# A minibinder for a Microgenomates Nudix hydrolase domain

## The starting design and its interface

The starting design is a largely helical, 77-residue minibinder that lays its first and third helices against a Nudix hydrolase domain-containing protein from the Microgenomates group.

Target: MNMLFDKSTIIISGAVVVKEDKGKDQWLLVKQTEGAEWEFSKSVVRKGESSVRTAIRVMSEKGGMSTRVLEEVGRINGTVTNGGKTNSQKTIYYLMLLRSNPKEIIGFNDFYWGDYAQVLKKLSSKKEQGMLKDAKVVYKDWKKNKKAKFDEQEALLLEESLEQERLANLKAI

Starting design: DDDDDSYSVMEEAKDLIDVLVEDFYDSDEARANSRAAKIAFFRDVMRKVRRILRREGEDSDDNVEELMAYARERLVR

Modelled complex:
Amino acid sequence: MNMLFDKSTIIISGAVVVKEDKGKDQWLLVKQTEGAEWEFSKSVVRKGESSVRTAIRVMSEKGGMSTRVLEEVGRINGTVTNGGKTNSQKTIYYLMLLRSNPKEIIGFNDFYWGDYAQVLKKLSSKKEQGMLKDAKVVYKDWKKNKKAKFDEQEALLLEESLEQERLANLKAI
Amino acid sequence: DDDDDSYSVMEEAKDLIDVLVEDFYDSDEARANSRAAKIAFFRDVMRKVRRILRREGEDSDDNVEELMAYARERLVR
Repeated sequence: MNMLFDKSTIIISGAVVVKEDKGKDQWLLVKQTEGAEWEFSKSVVRKGESSVRTAIRVMSEKGGMSTRVLEEVGRINGTVTNGGKTNSQKTIYYLMLLRSNPKEIIGFNDFYWGDYAQVLKKLSSKKEQGMLKDAKVVYKDWKKNKKAKFDEQEALLLEESLEQERLANLKAI
Repeated sequence: DDDDDSYSVMEEAKDLIDVLVEDFYDSDEARANSRAAKIAFFRDVMRKVRRILRREGEDSDDNVEELMAYARERLVR
């Protein structure tokens, strides 16, 4: 029997949140409901909202956290079948840096801050374990690359644009 | 180039650019006004959004150039 895809794709926004606490990187896991498995925070993207803004809003509303988005880490595509119909599902994960320590987390059943090895072990999903591995690489590169060099082509284009504005202003005088 | 009415990778990428630019200017105003800092940031943003386009098979030259123009406009005074 061939799968039938519904017209709509379900977009889910996921948050891989990291903080530095006393020189150690700590990663956030949550349980959405009692008895659930440890996972990254995720929520369905609202109509009229982008996945990146969904991640920010959910962490603020449920986690009480102010976060900074660093990068999209990756995507997990899947399907869900209800009543003999199958919908495509896409979960988009953002690496996010915690800006402020929350005083109260009210929107998750449970939460856990752990180092990389602890979080990797608690994640029940192999796909989310892979996402954590990718997020760690991205975060490590981000810390290294604060002084990242420009791509010579793109930097040249930007410098030419800025210089041409400067020259145009001189001609107007 | 984008024919998908229900999901637009270009709209998603533009919103990510907006978020990154907001954080850039909010994090350190003196640094954000540096020409060198803006150039470094622009390069970093483009690397990130090019990767998104590649993940979705939407990394055409036209799409990349559109995002470059979008980001550039937000960094030029």

Every structure and every effect on binding described here is a computational prediction, not a measurement.

Binder helix 1 runs along a target helix. Its L16 touches target V52, and its V19 nestles among target V52, R53, I56 and V69. Around this nonpolar center, binder E12 and D15 hydrogen-bond to target S51 and S50, respectively, while binder E22 and D23 form salt bridges with target R53 and R99. From the preceding loop, binder Y7 reaches target I11 and R75.

Binder helix 3 presents R47, K48, R51, I52, R55 and E56 to the target strand running from L70 to R75. Each mutant is made from, and compared with, the best design so far, called the baseline.

## The loop after helix 1

The first mutant changes S to R at position 27, and predicted binding is essentially unchanged. The serine makes no lasting contact, whereas the longer arginine reaches target R68. This brings positive charges together, so repulsion may cancel whatever the added contact offers. The baseline keeps S27.

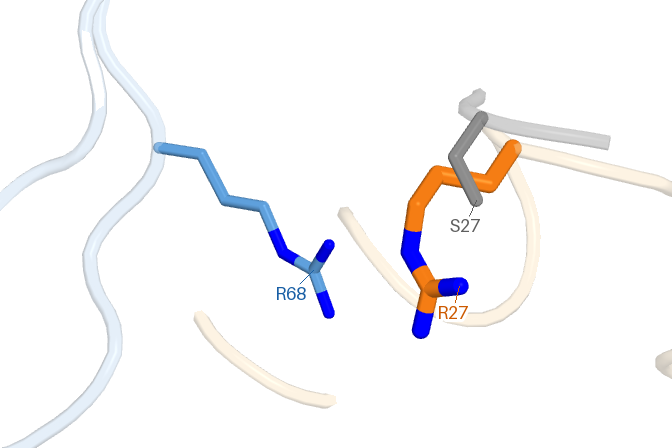
The change from S to R at position 27 beside target R68, with the old side chain in gray, the new one in orange and the target residue in blue. These views use one predicted model apiece and draw its polar contacts as dashes; the discussion ignores those that don't recur across predictions.

## Helix 3

Changing K to A at position 48 is predicted to destabilize the complex. The lysine lies against target E71 and donates a hydrogen bond to the backbone of target L70. Alanine still touches E71, but its methyl group cannot make that bond. The binder also moves, losing the hydrogen bonds from its Y7 to target R75 and from its R55 to the backbone of target E72. K48 probably helps hold the helix in register with the strand, and it stays.

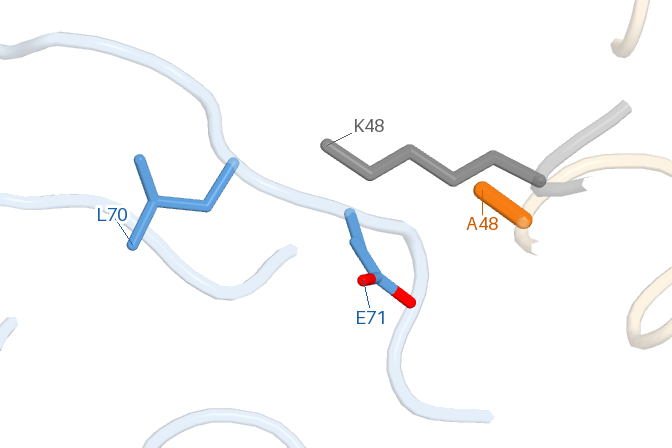
The change from K to A at position 48, with target L70 and E71.

With E to F at position 56, predicted affinity decreases sharply. The glutamate rests against target R75 and forms salt bridges with it and with target K90. The mutant cannot be placed reliably on the target, so its contacts are unknown. A likely explanation is that a bulky, uncharged ring cannot replace a carboxylate at this positive patch. The baseline retains E56.

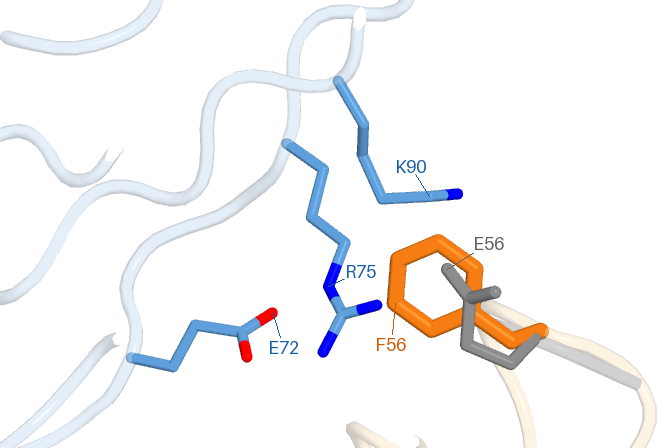
The change from E to F at position 56, with the mutant laid onto the baseline's pose beside target E72, R75 and K90.

The next mutant, R to F at position 51, scores far below the baseline in silico. The arginine forms a salt bridge with target E71, while the phenylalanine finds no lasting partner. One helical turn away, binder R55 loses its hydrogen bond to the backbone of target E72 and its contact with target G74. The size of the penalty may reflect this wider loosening as well as the missing charge pair. The change is discarded.

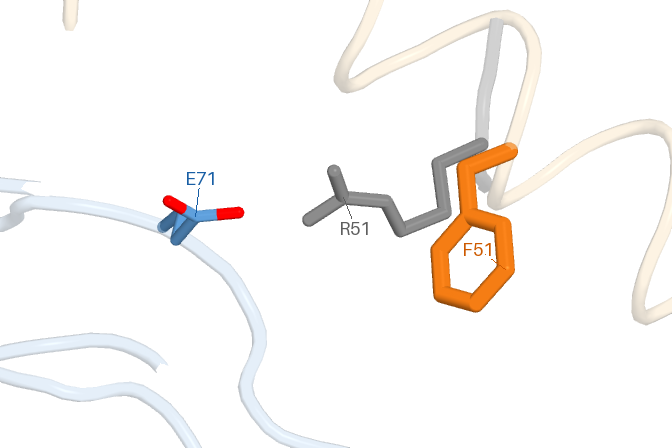
The change from R to F at position 51, with target E71.

Changing I to A at position 39 is predicted to stabilize the complex. This position lies earlier in helix 3, and neither side chain touches the target consistently, so direct contacts do not explain the gain. The binder does settle differently, and the smaller side chain may permit a better overall fit. The A39 mutant becomes the baseline.

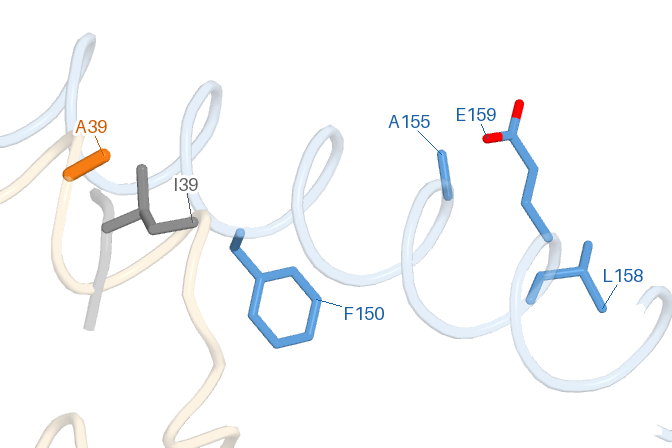
The change from I to A at position 39, with target F150, A155, L158 and E159.

## Helix 1

With E to D at position 12, predicted affinity increases. In the baseline, the glutamate leans against target S50 and S51 and hydrogen-bonds to the side chain and backbone of S51. Aspartate, shorter by one methylene group, gives up the packing but preserves the hydrogen bonds. Meanwhile, binder L16 regains a contact with target V52 that had lapsed in the A39 baseline, and also meets target Y94.

Target S51 lies at the start of a helix, where exposed backbone amides commonly welcome a carboxylate. Making the same bonds with a shorter side chain plausibly draws L16 closer to its nonpolar partners. D12 joins A39 in the baseline.

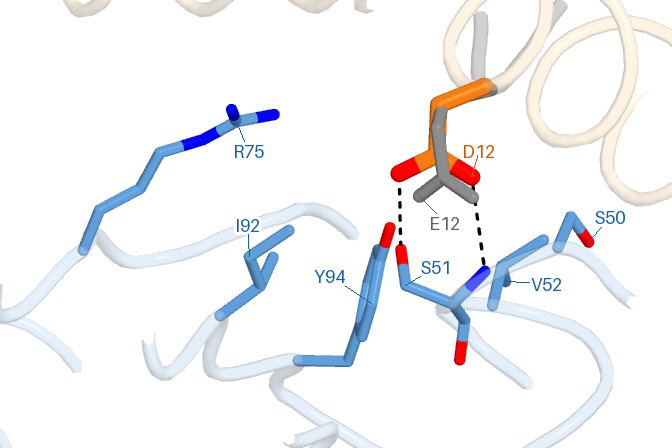
The change from E to D at position 12, with target S50, S51, V52, R75, I92 and Y94.

## Helix 2

Changing D to E at position 28 leaves predicted binding about the same. Neither acid engages the target, so the extra length has no evident use. Elsewhere, binder D23 comes to rest against target R68, as it does in the starting design, but without a clear benefit. D28 stays.

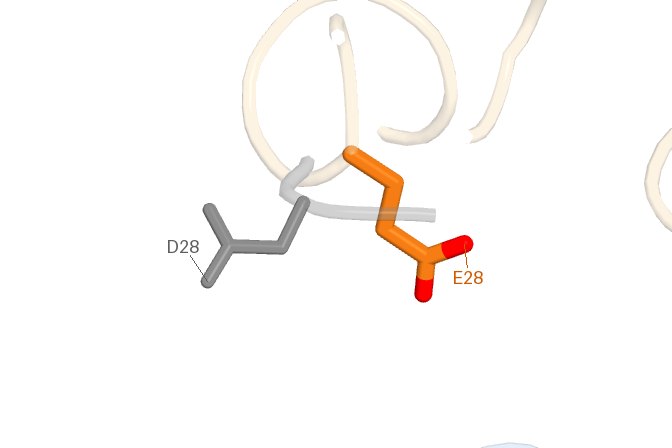
The change from D to E at position 28, with no target residue near enough to draw.

Next door, E to A at position 29 scores level with the baseline in silico. The change removes a negative charge, but neither residue has a partner on the target. Binder D23 again touches target R68, this time also forming a salt bridge with it. An extra charge pair in a model thus need not mean a better design, and the change is not kept.

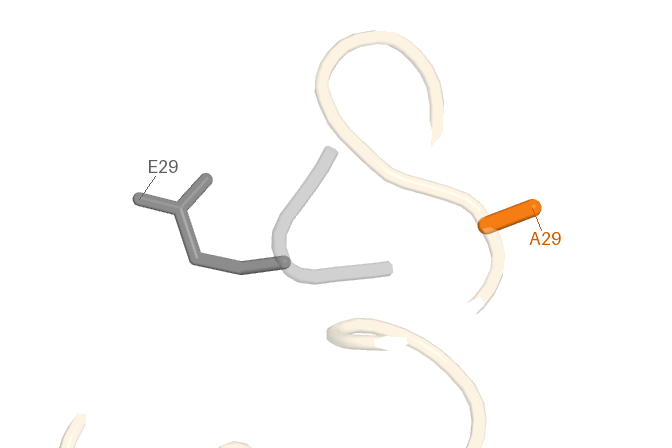
The change from E to A at position 29, with the old binder laid onto the new pose and no target residue near enough to draw.

## The N-terminal loop, with helices 2 and 3

Predicted affinity holds steady when the loop is changed from D to T at position 5. In the current baseline, the aspartate forms a salt bridge with target K47. The neutral threonine loses that pairing and only grazes target S8. A salt bridge on a flexible loop may be worth little, because water competes for the charges and pairing restricts motion. The baseline keeps D5.

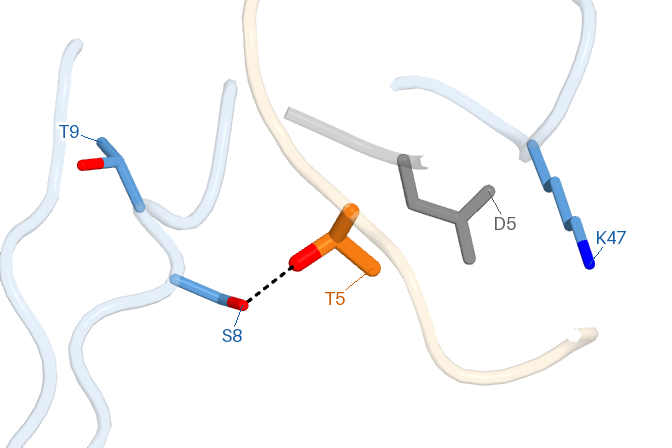
The change from D to T at position 5, with target S8, T9 and K47.

In helix 3, I to V at position 52 is predicted neither to stabilize nor to destabilize the complex. Valine is one carbon smaller but similarly branched, and it preserves the contact with target E72. Binder R55 gains contacts with target V73 and R75, and binder D23 with target R68, to no net advantage. Either aliphatic side chain seems adequate, and I52 remains.

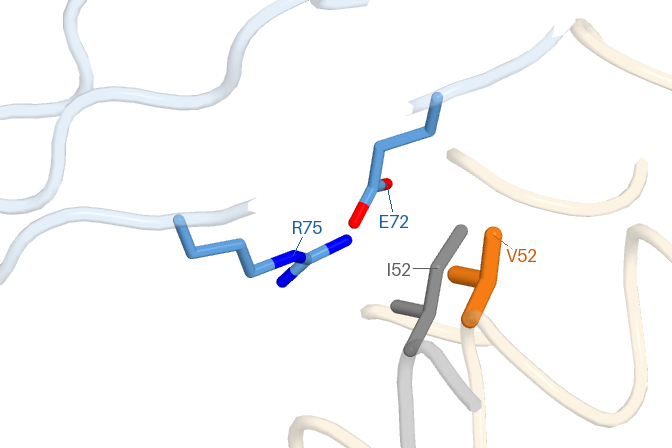
The change from I to V at position 52, with target E72 and R75.

Back in the loop, D to N at position 5 leaves predicted binding unchanged. Asparagine has nearly the shape of aspartate but no charge, and it exchanges the salt bridge to target K47 for contact with target S8. Like threonine, it suggests that the charge here is dispensable. The change is not adopted.

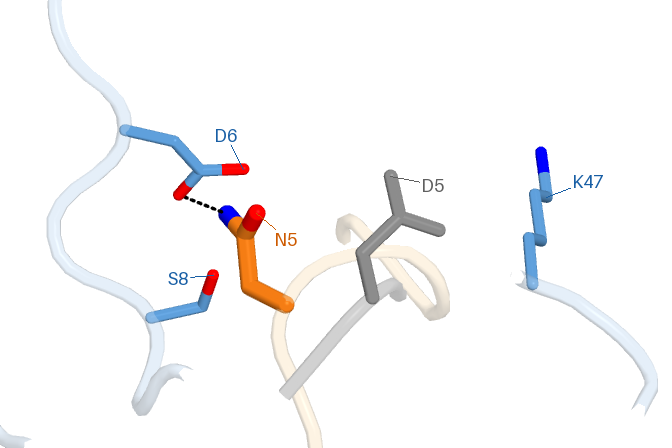
The change from D to N at position 5, with target D6, S8 and K47.

The mutant with D to E at position 1 performs on a par with the baseline in silico. The tip of the chain keeps its charge and gains a little reach, yet neither residue settles against the target. D1 stays.

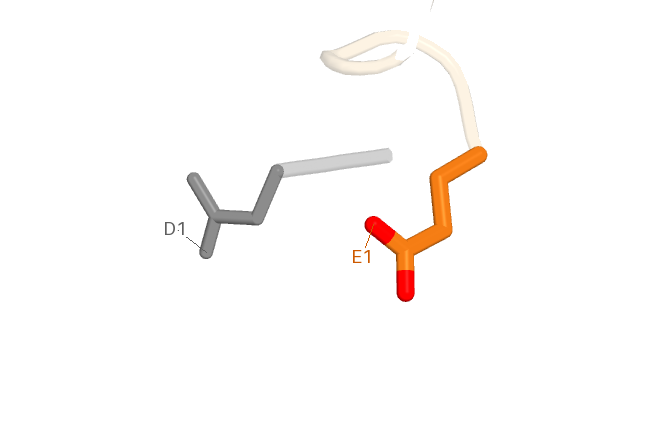
The change from D to E at position 1, with the old binder laid onto the new pose and no target residue near enough to draw.

Changing D to S at position 5 makes no clear difference to predicted affinity. The small serine loses the salt bridge to target K47 and puts no lasting contact in its place. This suggests that threonine and asparagine do not depend on touching target S8 to make up for the lost charge. The baseline again keeps D5.

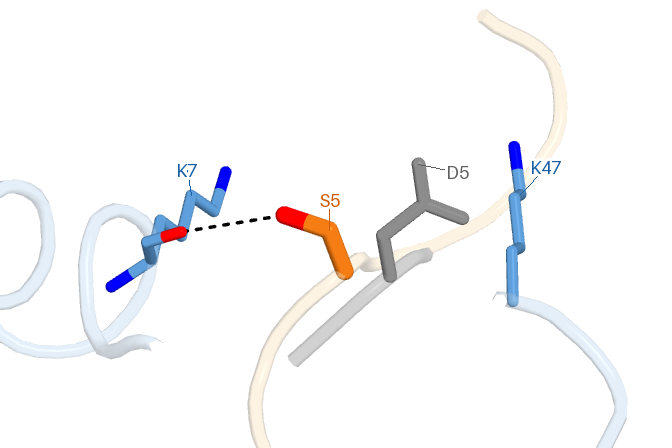
The change from D to S at position 5, with target K7 and K47.

In helix 2, E to K at position 29 leaves predicted binding where it is. Neither side chain engages the target. Negative, neutral and positive residues all fare alike here, as expected of a position away from the interface, and E29 is retained.

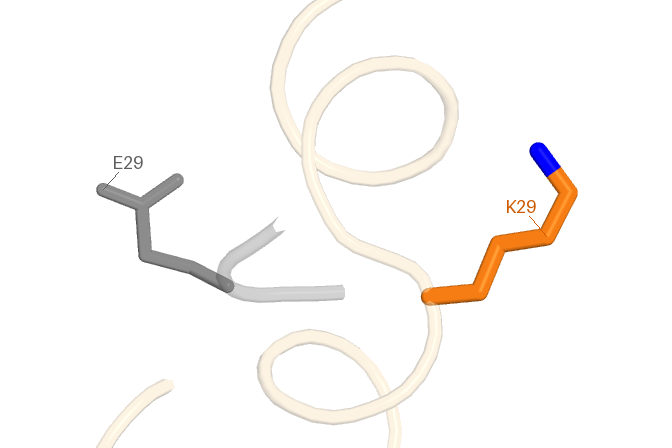
The change from E to K at position 29, with the old binder laid onto the new pose and no target residue near enough to draw.

In helix 3, R to Q at position 47 scores about even with the baseline in silico. The arginine forms a salt bridge with target E71, whereas the shorter, neutral glutamine makes no persistent contact. Binder K48 and R51 also engage E71, which may make this bridge redundant. The change is not carried forward.

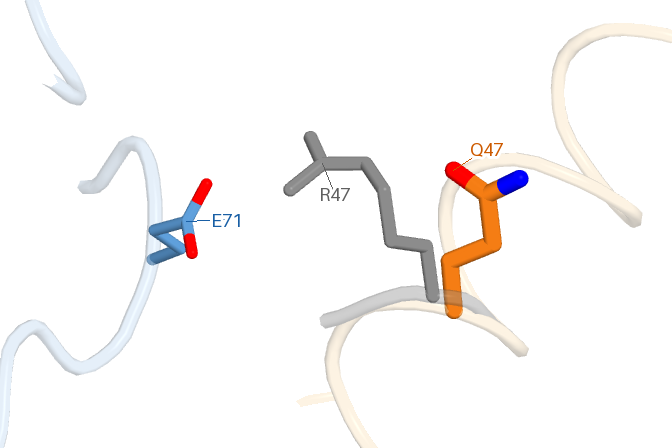
The change from R to Q at position 47, with target E71.

With R to H at position 47, predicted affinity is much the same. Histidine, shorter than arginine and mostly uncharged at neutral pH, also lets go of target E71. The contrast with position 51 suggests that arginines sharing a partner can differ greatly in importance, although the replacements differ too. R47 remains.

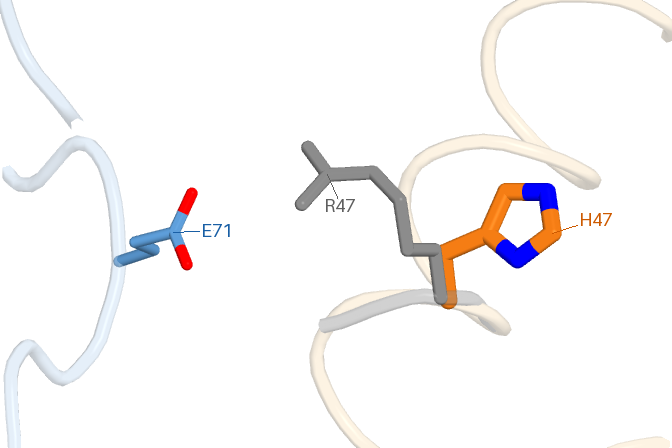
The change from R to H at position 47, with target E71.

In the N-terminal loop, D to S at position 2 has no clear effect on the predicted stability of the complex. Neither residue holds on to the target, so removing this charge from the acidic tail appears to cost nothing. The baseline keeps D2.

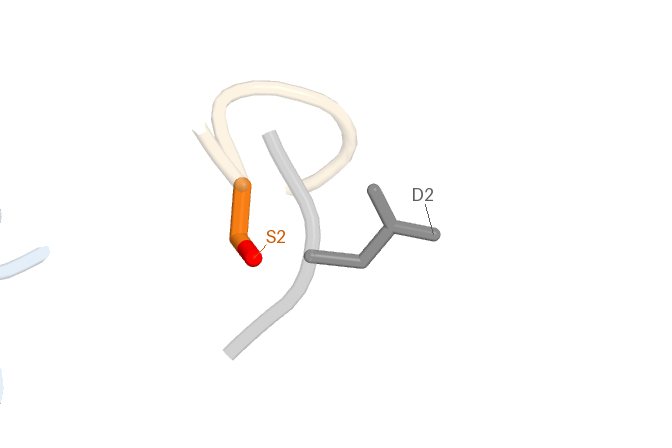
The change from D to S at position 2, with no target residue near enough to draw.

Changing D to W at position 1 leaves predicted binding about the same. Despite its large aromatic surface, tryptophan finds no more lasting hold than aspartate, perhaps because the chain end is too mobile. The contact between binder D23 and target R68 reappears, again without evident benefit. D1 is retained.

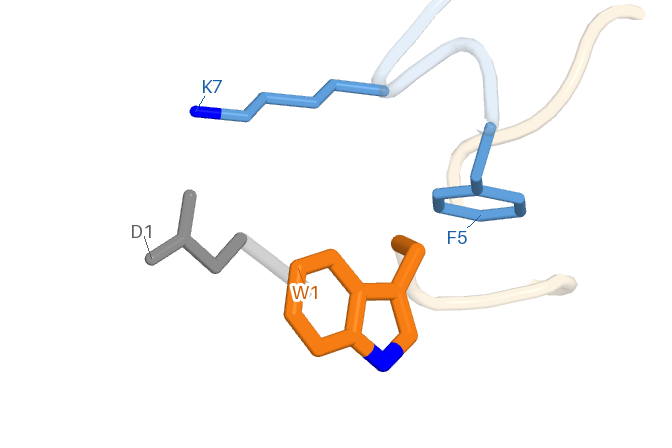
The change from D to W at position 1, with the old binder laid onto the new pose beside target F5 and K7.

## The whole interface

The best design carries two changes, I to A at position 39 and E to D at position 12. It outperforms the starting design in silico by a wide margin, and its interface is predicted with confidence.

Final design: DDDDDSYSVMEDAKDLIDVLVEDFYDSDEARANSRAAKAAFFRDVMRKVRRILRREGEDSDDNVEELMAYARERLVR

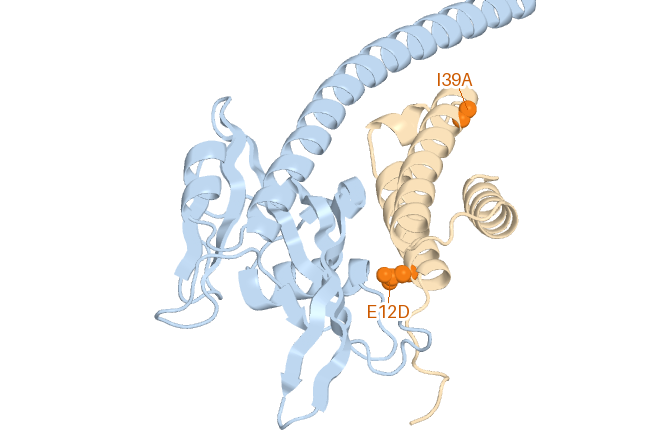
The final complex, with the target in pale blue, the binder in pale orange and the changed side chains, D12 and A39, as orange spheres.

The predictions favor a binder that matches the charges along the target strand and hydrogen-bonds to its backbone. On helix 3, this means long, positive side chains at 48 and 51 near target E71, and an acid at 56 facing target R75 and K90. Nonpolar replacements are best avoided here: alanine at 48 reduces predicted binding, and phenylalanine at 51 or 56 reduces it greatly. Position 52 accepts isoleucine or valine, and position 39 favors alanine over isoleucine, for reasons the contacts leave open.

On helix 1, the predictions favor a short acid at 12 for bonding to target S51. The modelled contacts also support keeping nonpolar L16 and V19 against the patch around target V52, together with the binder's aromatic Y7, acidic D15, E22 and D23, and basic R55, although no mutant tests these directly.

Binder positions 1, 2, 5, 27, 28, 29 and 47 tolerate the changes tried but gain nothing from them. The predictions favor preserving the charged contacts at 48, 51 and 56 and refining the fit of the helices, rather than adding contacts around the edges.